A binder for this site on a glutathione S-transferase from Actinomycetes had to cover nonpolar side chains while accommodating the charges and exposed backbone groups among them. Much of that mixed surface lay in loops, beside a short helical stretch.

The target sequence was: MTDLLHLCSEQEWATYRAAGEIVPPSLTTDGFVHLSTPEQVHLPANRLFRGRTDLVVLHVDPEALPGEVRWEPGVPGDPASMRFPHHYAAIPTGAVRRVESFPPGDDGLFG

The starting design, a 76-residue minibinder, was: YSEPEAIARRIVQEALQAGLREMRALNARLRAQGLSEEEIDRRRDAFQNGFFWREEALIKALERRLGLPGFNPRYQ

A model of the two together, with the target as the first chain:
Amino acid sequence: MTDLLHLCSEQEWATYRAAGEIVPPSLTTDGFVHLSTPEQVHLPANRLFRGRTDLVVLHVDPEALPGEVRWEPGVPGDPASMRFPHHYAAIPTGAVRRVESFPPGDDGLFG
Amino acid sequence: YSEPEAIARRIVQEALQAGLREMRALNARLRAQGLSEEEIDRRRDAFQNGFFWREEALIKALERRLGLPGFNPRYQ
């Protein structure tokens, strides 16, 4: 099964690594951690993080996820078939197999 | 997965890449016109929203045409 990806800043990753778990604000506000497939990660990146130069992609082993994954629209109002994986618990940093710098192109767009 | 599903997955993947190229072309065109960053952001947001609905229509058409009920091109 292909790795699932989490976008965050370098600083957020440093915090998560020190704490041993990935606990982004969405876990509190929405109840889940946002993930995406490699093929779709540019969509949230270009929607939410345009021009950011401090992003990393956390490559998460889906077999190491402790919680429920639901394939749902990224935000309310998005089409039902545009699904992204949402993990309904914190993600242990031990599930992260690789961390990759994710800079935008010269035009500020990702992908 | 089956040959029809493999074909559908490839089509959806190609559509995703085409959408990114279209957004880049739009971005370049708007910058050449001298639009403000706020206007360019608004136009990019509108483009991505329209692309999401275009992708939905594509997935539904593939489900129907190739007999793939519940097709999720992202799962796997």
């Amino acid at each position: 099964m292909t790795d699932l990806l989490h976008l965050c800043s370098e600083q957020e990753w440093a915090t998560y690594r020190a704490a041993g778990e990935i606990v982004p604000p969405s876990l509190t506000t929405d109840g889940f951690v946002h993930l995406s497939t490699p093929e779709q990660v540019h969509l949230p990146a270009n929607r939410l993080f345009r021009g950011r130069t401090d992003l990393v992609v956390l490559h998460v082993d889906p077999e190491a996820l402790p919680g429920e994954v639901r394939w749902e629209p990224g935000v309310p109002g998005d089409p039902a078939s545009m699904r992204f994986p949402h993990h309904y618990a914190a993600i242990p940093t031990g599930a992260v197999r690789r961390v990759e710098s994710f800079p935008p192109g010269d035009d500020g767009l990702f992908g | 997965y089956s040959e029809p599903e493999a074909i559908a997955r490839r089509i959806v993947q190609e559509a995703l890449q085409a959408g990114l190229r279209e957004m880049r072309a739009l971005n370049a065109r708007l910058r050449a016109q001298g639009l403000s960053e706020e206007e360019i952001d608004r136009r990019r947001d509108a483009f991505q929203n329209g692309f999401f609905w275009r992708e939905e229509a594509l997935i539904k058409a593939l489900e129907r045409r190739l007999g793939l009920p519940g097709f999720n091109p992202r799962y796997q």

The binder's first helix ran from target E39 to the loop around L109. Its second helix reached from target R50, past L43, to the loop around P79, and its tail lay near target W71. All structures and effects on binding described here came from computation, with no experimental measurement. Each trial mutated the incumbent, the best design up to that point.

## Trial 1: Position 24

With R24→I in the binder's first helix, computed binding went down sharply. The arginine had formed a salt bridge with target D107, hydrogen-bonded to the backbone of L109 and G111, and rested against L109. Isoleucine can make none of those polar bonds, and the variant could not be placed reliably, suggesting that an anchor had been lost. The starting design remained the incumbent.

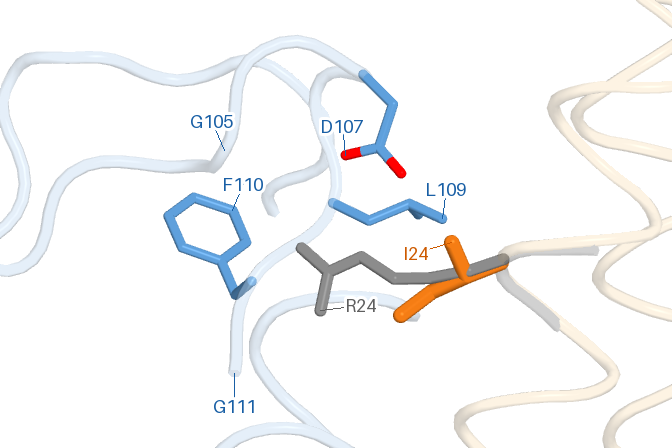
R24→I is overlaid on the earlier pose near target D107, L109 and G111, with the old side chain gray, the new one orange and target residues blue. Throughout, dashed lines are the polar contacts of just the one model drawn; the text counts only contacts that most of the models share.

## Trial 2: Position 75

The tail mutation Y75→E scored above the starting design and was carried forward. Glutamate kept the tyrosine's contact with target W71 and added a salt bridge to R83. Elsewhere, binder L16 reached target H42 and L43, and binder N72 bonded to the backbone of target S81, while binder R74 left W71. The gain may have owed as much to removing tyrosine, and to these adjustments, as to the new charge.

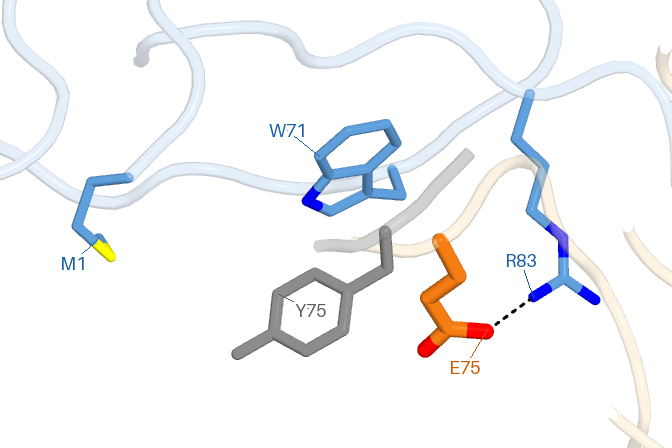
Y75→E is shown beside target W71 and R83.

## Trial 3: Positions 24, 52, 72 and 75

Together, R24→L, F52→I, N72→D and E75→I scored far below the incumbent and were discarded. No dependable bound arrangement emerged. The mutations removed the partners of target D107 and R83, the ring lying among target L43, P79, M82 and F84, and the asparagine bonded to the S81 backbone. Given the first trial, losing R24 may have been enough, although the effects could not be separated.

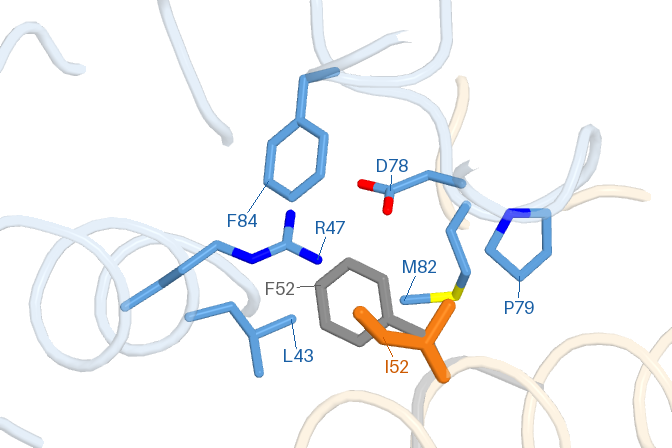
F52→I is overlaid on the earlier pose among target L43, P79, M82 and F84.

## Trial 4: Position 53

The modelled interaction became much weaker with W53→I in the second helix, so tryptophan stayed. Its indole had lain against target P79, which isoleucine only grazed. Binder F52 also lost target F84, and binder E56 and N72 lost hydrogen bonds to target S81. Aromatic faces pair well with proline rings, and this pairing probably steadied the neighbouring contacts.

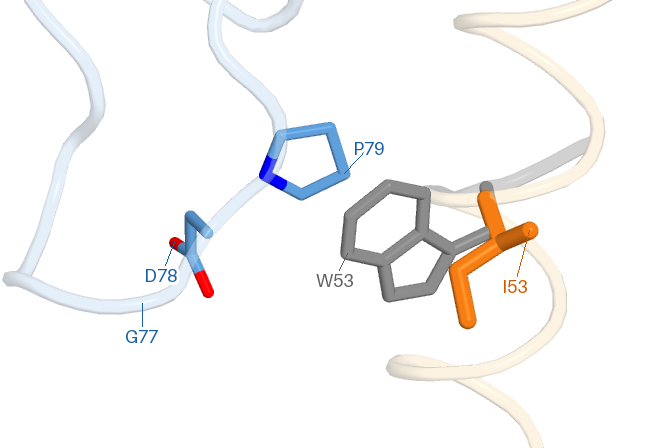
W53→I is shown with target G77, D78 and P79.

## Trial 5: Positions 27, 48, 53 and 56

Combining N27→F, Q48→L, W53→Y and E56→Q sent computed binding steeply down, and none was kept. In the incumbent, N27 touched target L109, Q48 bonded to the backbone of target L43, W53 covered target P79, and E56 bonded to target A80 and S81. The variant's placement was too uncertain to reveal new contacts. Lost hydrogen bonds and a smaller ring were plausible causes, but no single mutation could be blamed.

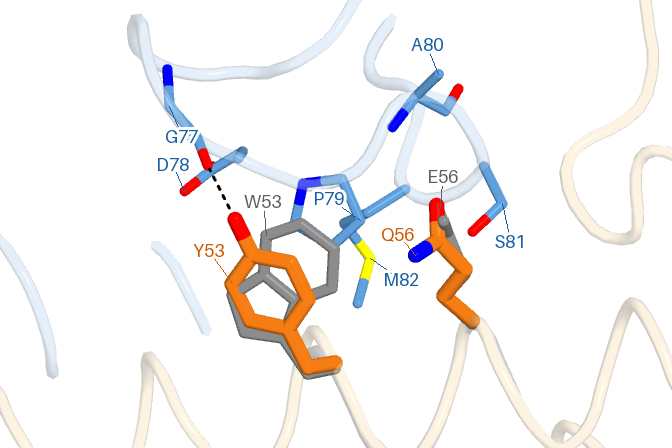
E56→Q and W53→Y are shown along the target loop from G77 to M82.

## Trial 6: Position 52

F52→W in the second helix scored below the incumbent and was dropped. Tryptophan retained the phenylalanine's contacts with target L43, D78, P79, M82 and F84, and also lay against R47. However, binder N49 lost its hydrogen bond to R47, and binder Q48 no longer packed against L43. The larger ring seemed to fit only at its neighbours' expense.

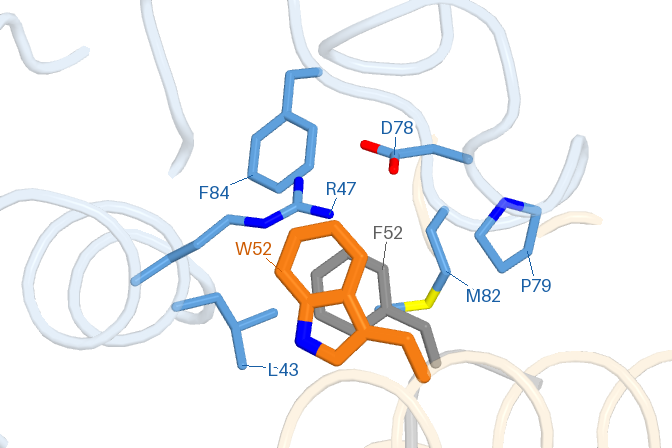
F52→W is shown among target L43, R47, P79, M82 and F84.

## Trial 7: Position 75

E75→V left computed binding essentially unchanged, and glutamate was retained. Valine touched target W71 and R83 without forming a salt bridge, while binder R74 gained contact with target M82. The ion pair therefore appeared dispensable, or at least replaceable by packing.

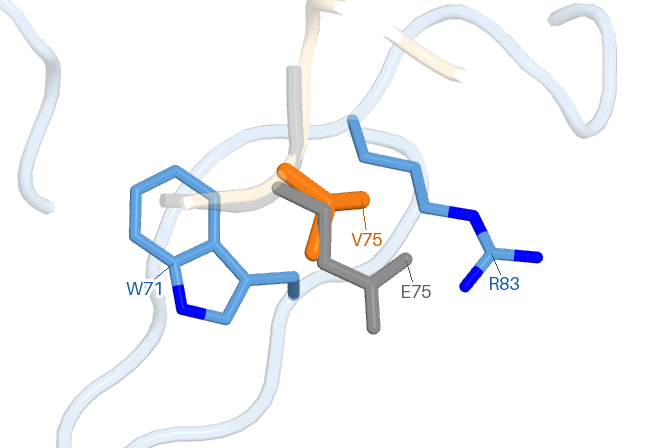
E75→V is shown next to target W71 and R83.

## Trial 8: Position 74

The modelled interaction grew stronger with R74→F, and this variant became the incumbent. Arginine had lain against target R83, another positive side chain, whereas phenylalanine settled against Q40, W71 and M82. An uncharged ring probably suited the indole and thioether there better. Binder F51 also gained target L43, and binder E75 hydrogen-bonded to W71, although binder L16 lost some packing and binder E56 lost its bond to the target A80 backbone.

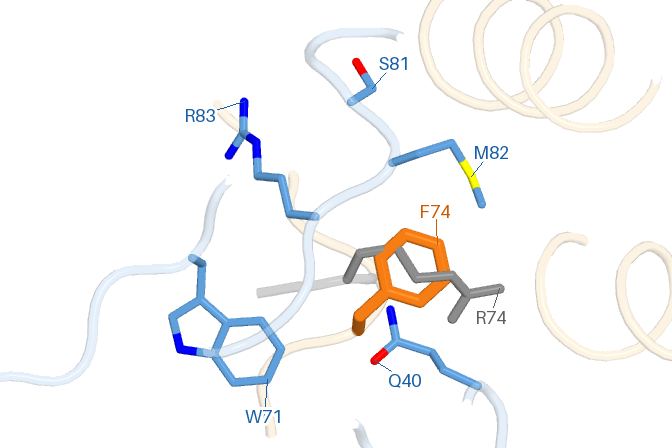
R74→F is shown with target Q40, W71, M82 and R83.

## Trial 9: Position 13

Q13→P in the first helix scored level with the incumbent and was not adopted. Proline touched target E39 as glutamine had. Binder L16 gained target Q40 and L43, while binder F51 lost L43. Proline usually strains a helix, but no such cost was evident in the modelled interaction.

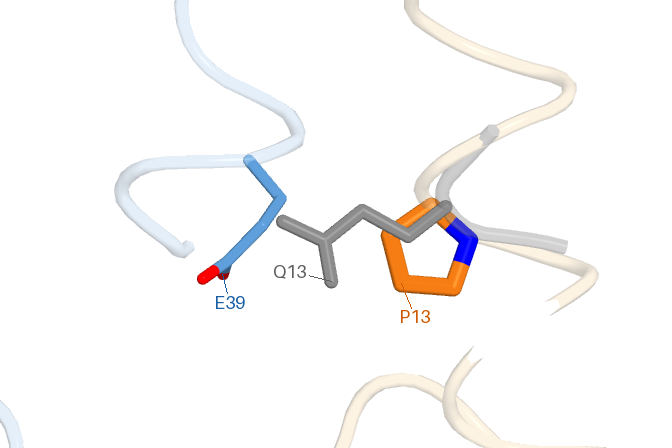
Q13→P is shown beside target E39.

## Trial 10: Position 59

Computed binding held steady with I59→M in the second helix, and isoleucine stayed. The longer methionine kept the contact with target S81 and extended to M82, while binder E75 lost its hydrogen bond to target W71. The extra reach brought no net benefit.

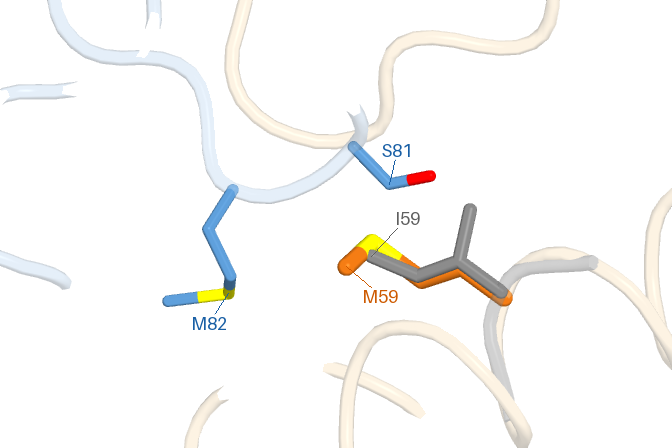
I59→M is shown with target S81 and M82.

## Trial 11: Position 17

Q17→N made little difference to the modelled interaction and was set aside. This first-helix glutamine had only brushed target H42, and the shorter asparagine found no lasting partner. Despite some contact losses elsewhere, the position appeared peripheral.

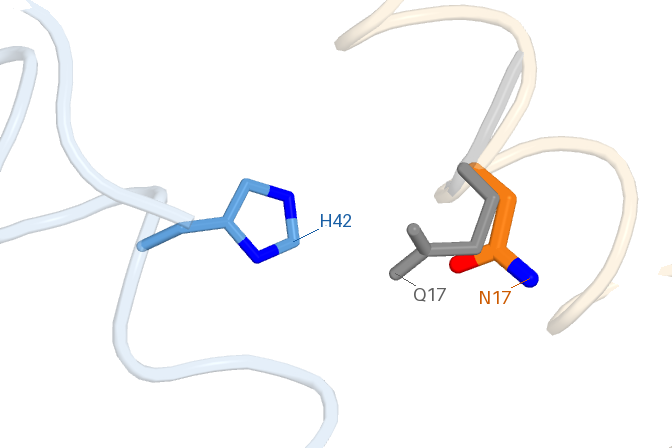
Q17→N is shown near target H42.

## Trial 12: Positions 44, 52, 56 and 75

When R44→L, F52→Y, E56→D and E75→R were made together, computed binding went up, and all four entered the incumbent. Leucine kept the contact with target R50 without placing a like charge beside it. Tyrosine retained the phenylalanine's partners, and aspartate preserved the hydrogen bonds to the side chain and backbone of target S81. Arginine still touched target W71 but lacked the glutamate's hydrogen bond to it.

Elsewhere, binder N27 bonded to the backbone of target D107, the backbone of binder D41 bonded to R50, and binder M23 reached target N46, while binder F74 left W71. Relief of repulsion near R50 was a reasonable explanation, but no variant isolated it.

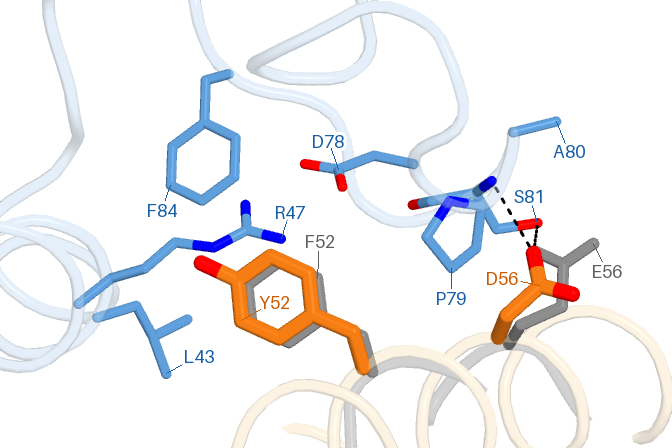
F52→Y and E56→D are shown with target L43, R47, P79, S81 and F84.

## Trial 13: Position 72

The tail mutation N72→E scored about the same as the incumbent and was not kept. Asparagine had by now only skimmed target W71 and R83, whereas glutamate formed a salt bridge with R83. The backbone of binder F71 lost its hydrogen bond to that same arginine, so one polar interaction may simply have replaced another.

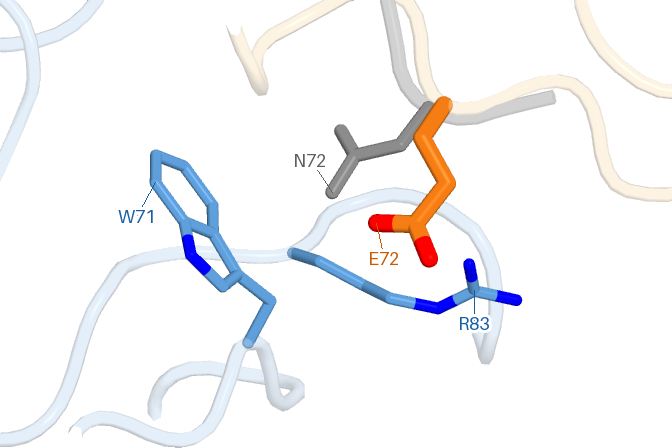
N72→E is shown beside target W71 and R83.

## Trial 14: Positions 24, 44, 71 and 74

With R24→Y, L44→Y, F71→W and F74→Y, the modelled interaction was about as strong as before, and the incumbent stood. Y24 gave up the salt bridge to target D107 but lay against L109 and G111 and bonded to the F110 backbone. Y44 spread from target R50 to N46 and L109, both of which binder M23 lost. Binder W71 kept the backbone bond to target R83, and Y74 added target W71 to its contacts. In this company, tyrosine apparently substituted for R24, perhaps because it could both pack and donate a hydrogen bond, unlike isoleucine or leucine.

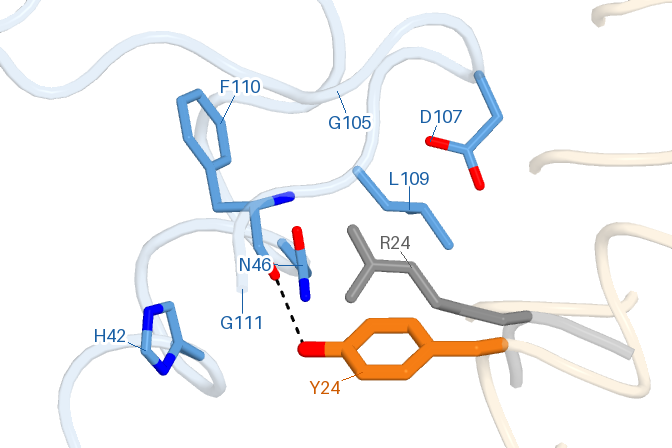
R24→Y is shown with target D107, L109, F110 and G111.

## Trial 15: Position 56

D56→H barely moved computed binding, so aspartate remained. Histidine reproduced its packing against target P79 and S81 and its hydrogen bonds to S81, while binder F74 regained target W71. Hydrogen bonding seemed to matter more here than negative charge.

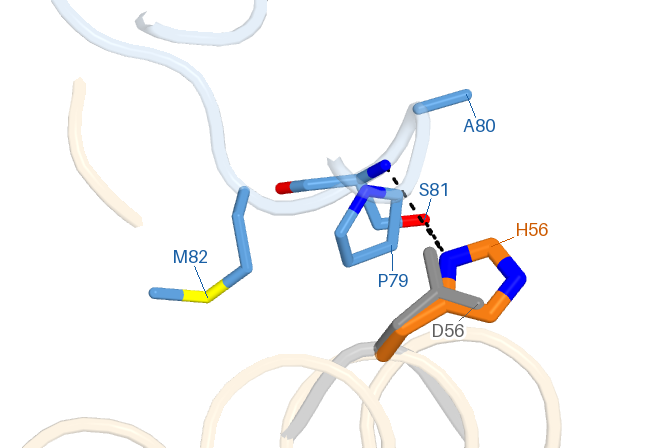
D56→H is shown against target P79, A80, S81 and M82.

## Trial 16: Position 52

Y52→M scored on a par with the incumbent and did not replace it. Methionine held target P79 and M82 but gave up L43, R47, D78 and F84, while binder Q48 shifted its packing from R47 to L43. The contacts did not explain why so much could be lost at so little cost.

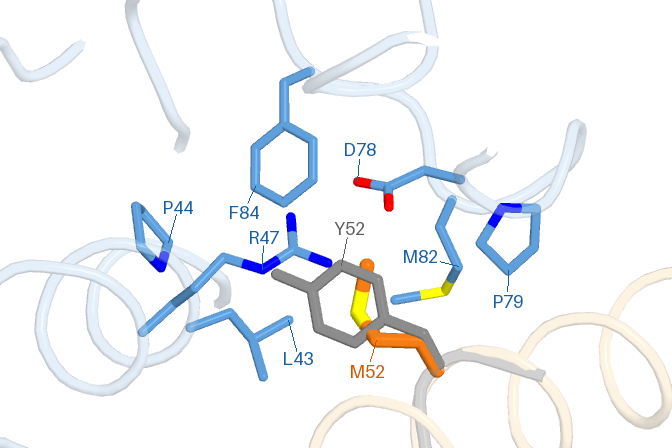
Y52→M is shown among target L43, R47, P79, M82 and F84.

## What the predictions favored

The best design overall came from trial 12 and scored far above the start. Its sequence was: YSEPEAIARRIVQEALQAGLREMRALNARLRAQGLSEEEIDRRLDAFQNGFYWREDALIKALERRLGLPGFNPFRQ

It differed from the starting design by R44→L, F52→Y, E56→D, R74→F and Y75→R, and its interface was predicted with confidence.

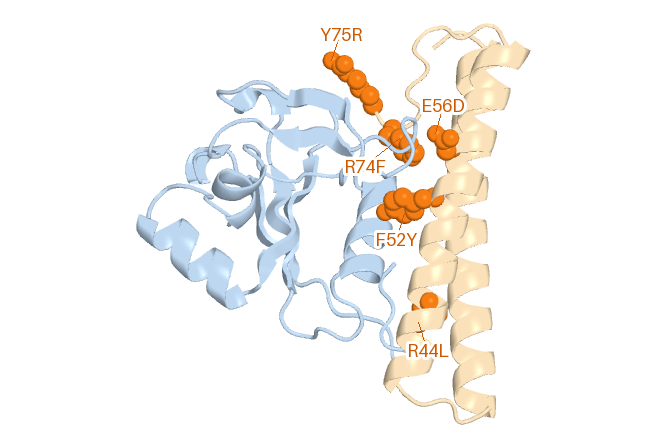
The final complex is shown with the target pale blue, the binder pale orange and the side chains that differ from the start as orange spheres.

The predictions favored a binder anchored at two target loops. Near target L109, binder position 24 needed a side chain able to pack and hydrogen-bond to backbone: arginine, or tyrosine in the one combination tried. At the target's P79 loop, they favored tryptophan at 53, phenylalanine, tyrosine or methionine at 52, and a hydrogen-bonding partner for target S81 at 56, whether glutamate, aspartate or histidine.

Around target R50, the preferred design placed binder D41 and D45 beside an uncharged residue 44, although that arrangement was never tested alone. In the tail, an aromatic ring was favored at 74, while 75 accommodated glutamate, valine or, alongside other mutations, arginine. The mutations tried at 13, 17, 59 and 72 offered no advantage.

The predictions argued against a purely aliphatic residue at 24, isoleucine at 53, the bulk of tryptophan at 52, arginine at 74 and tyrosine at 75.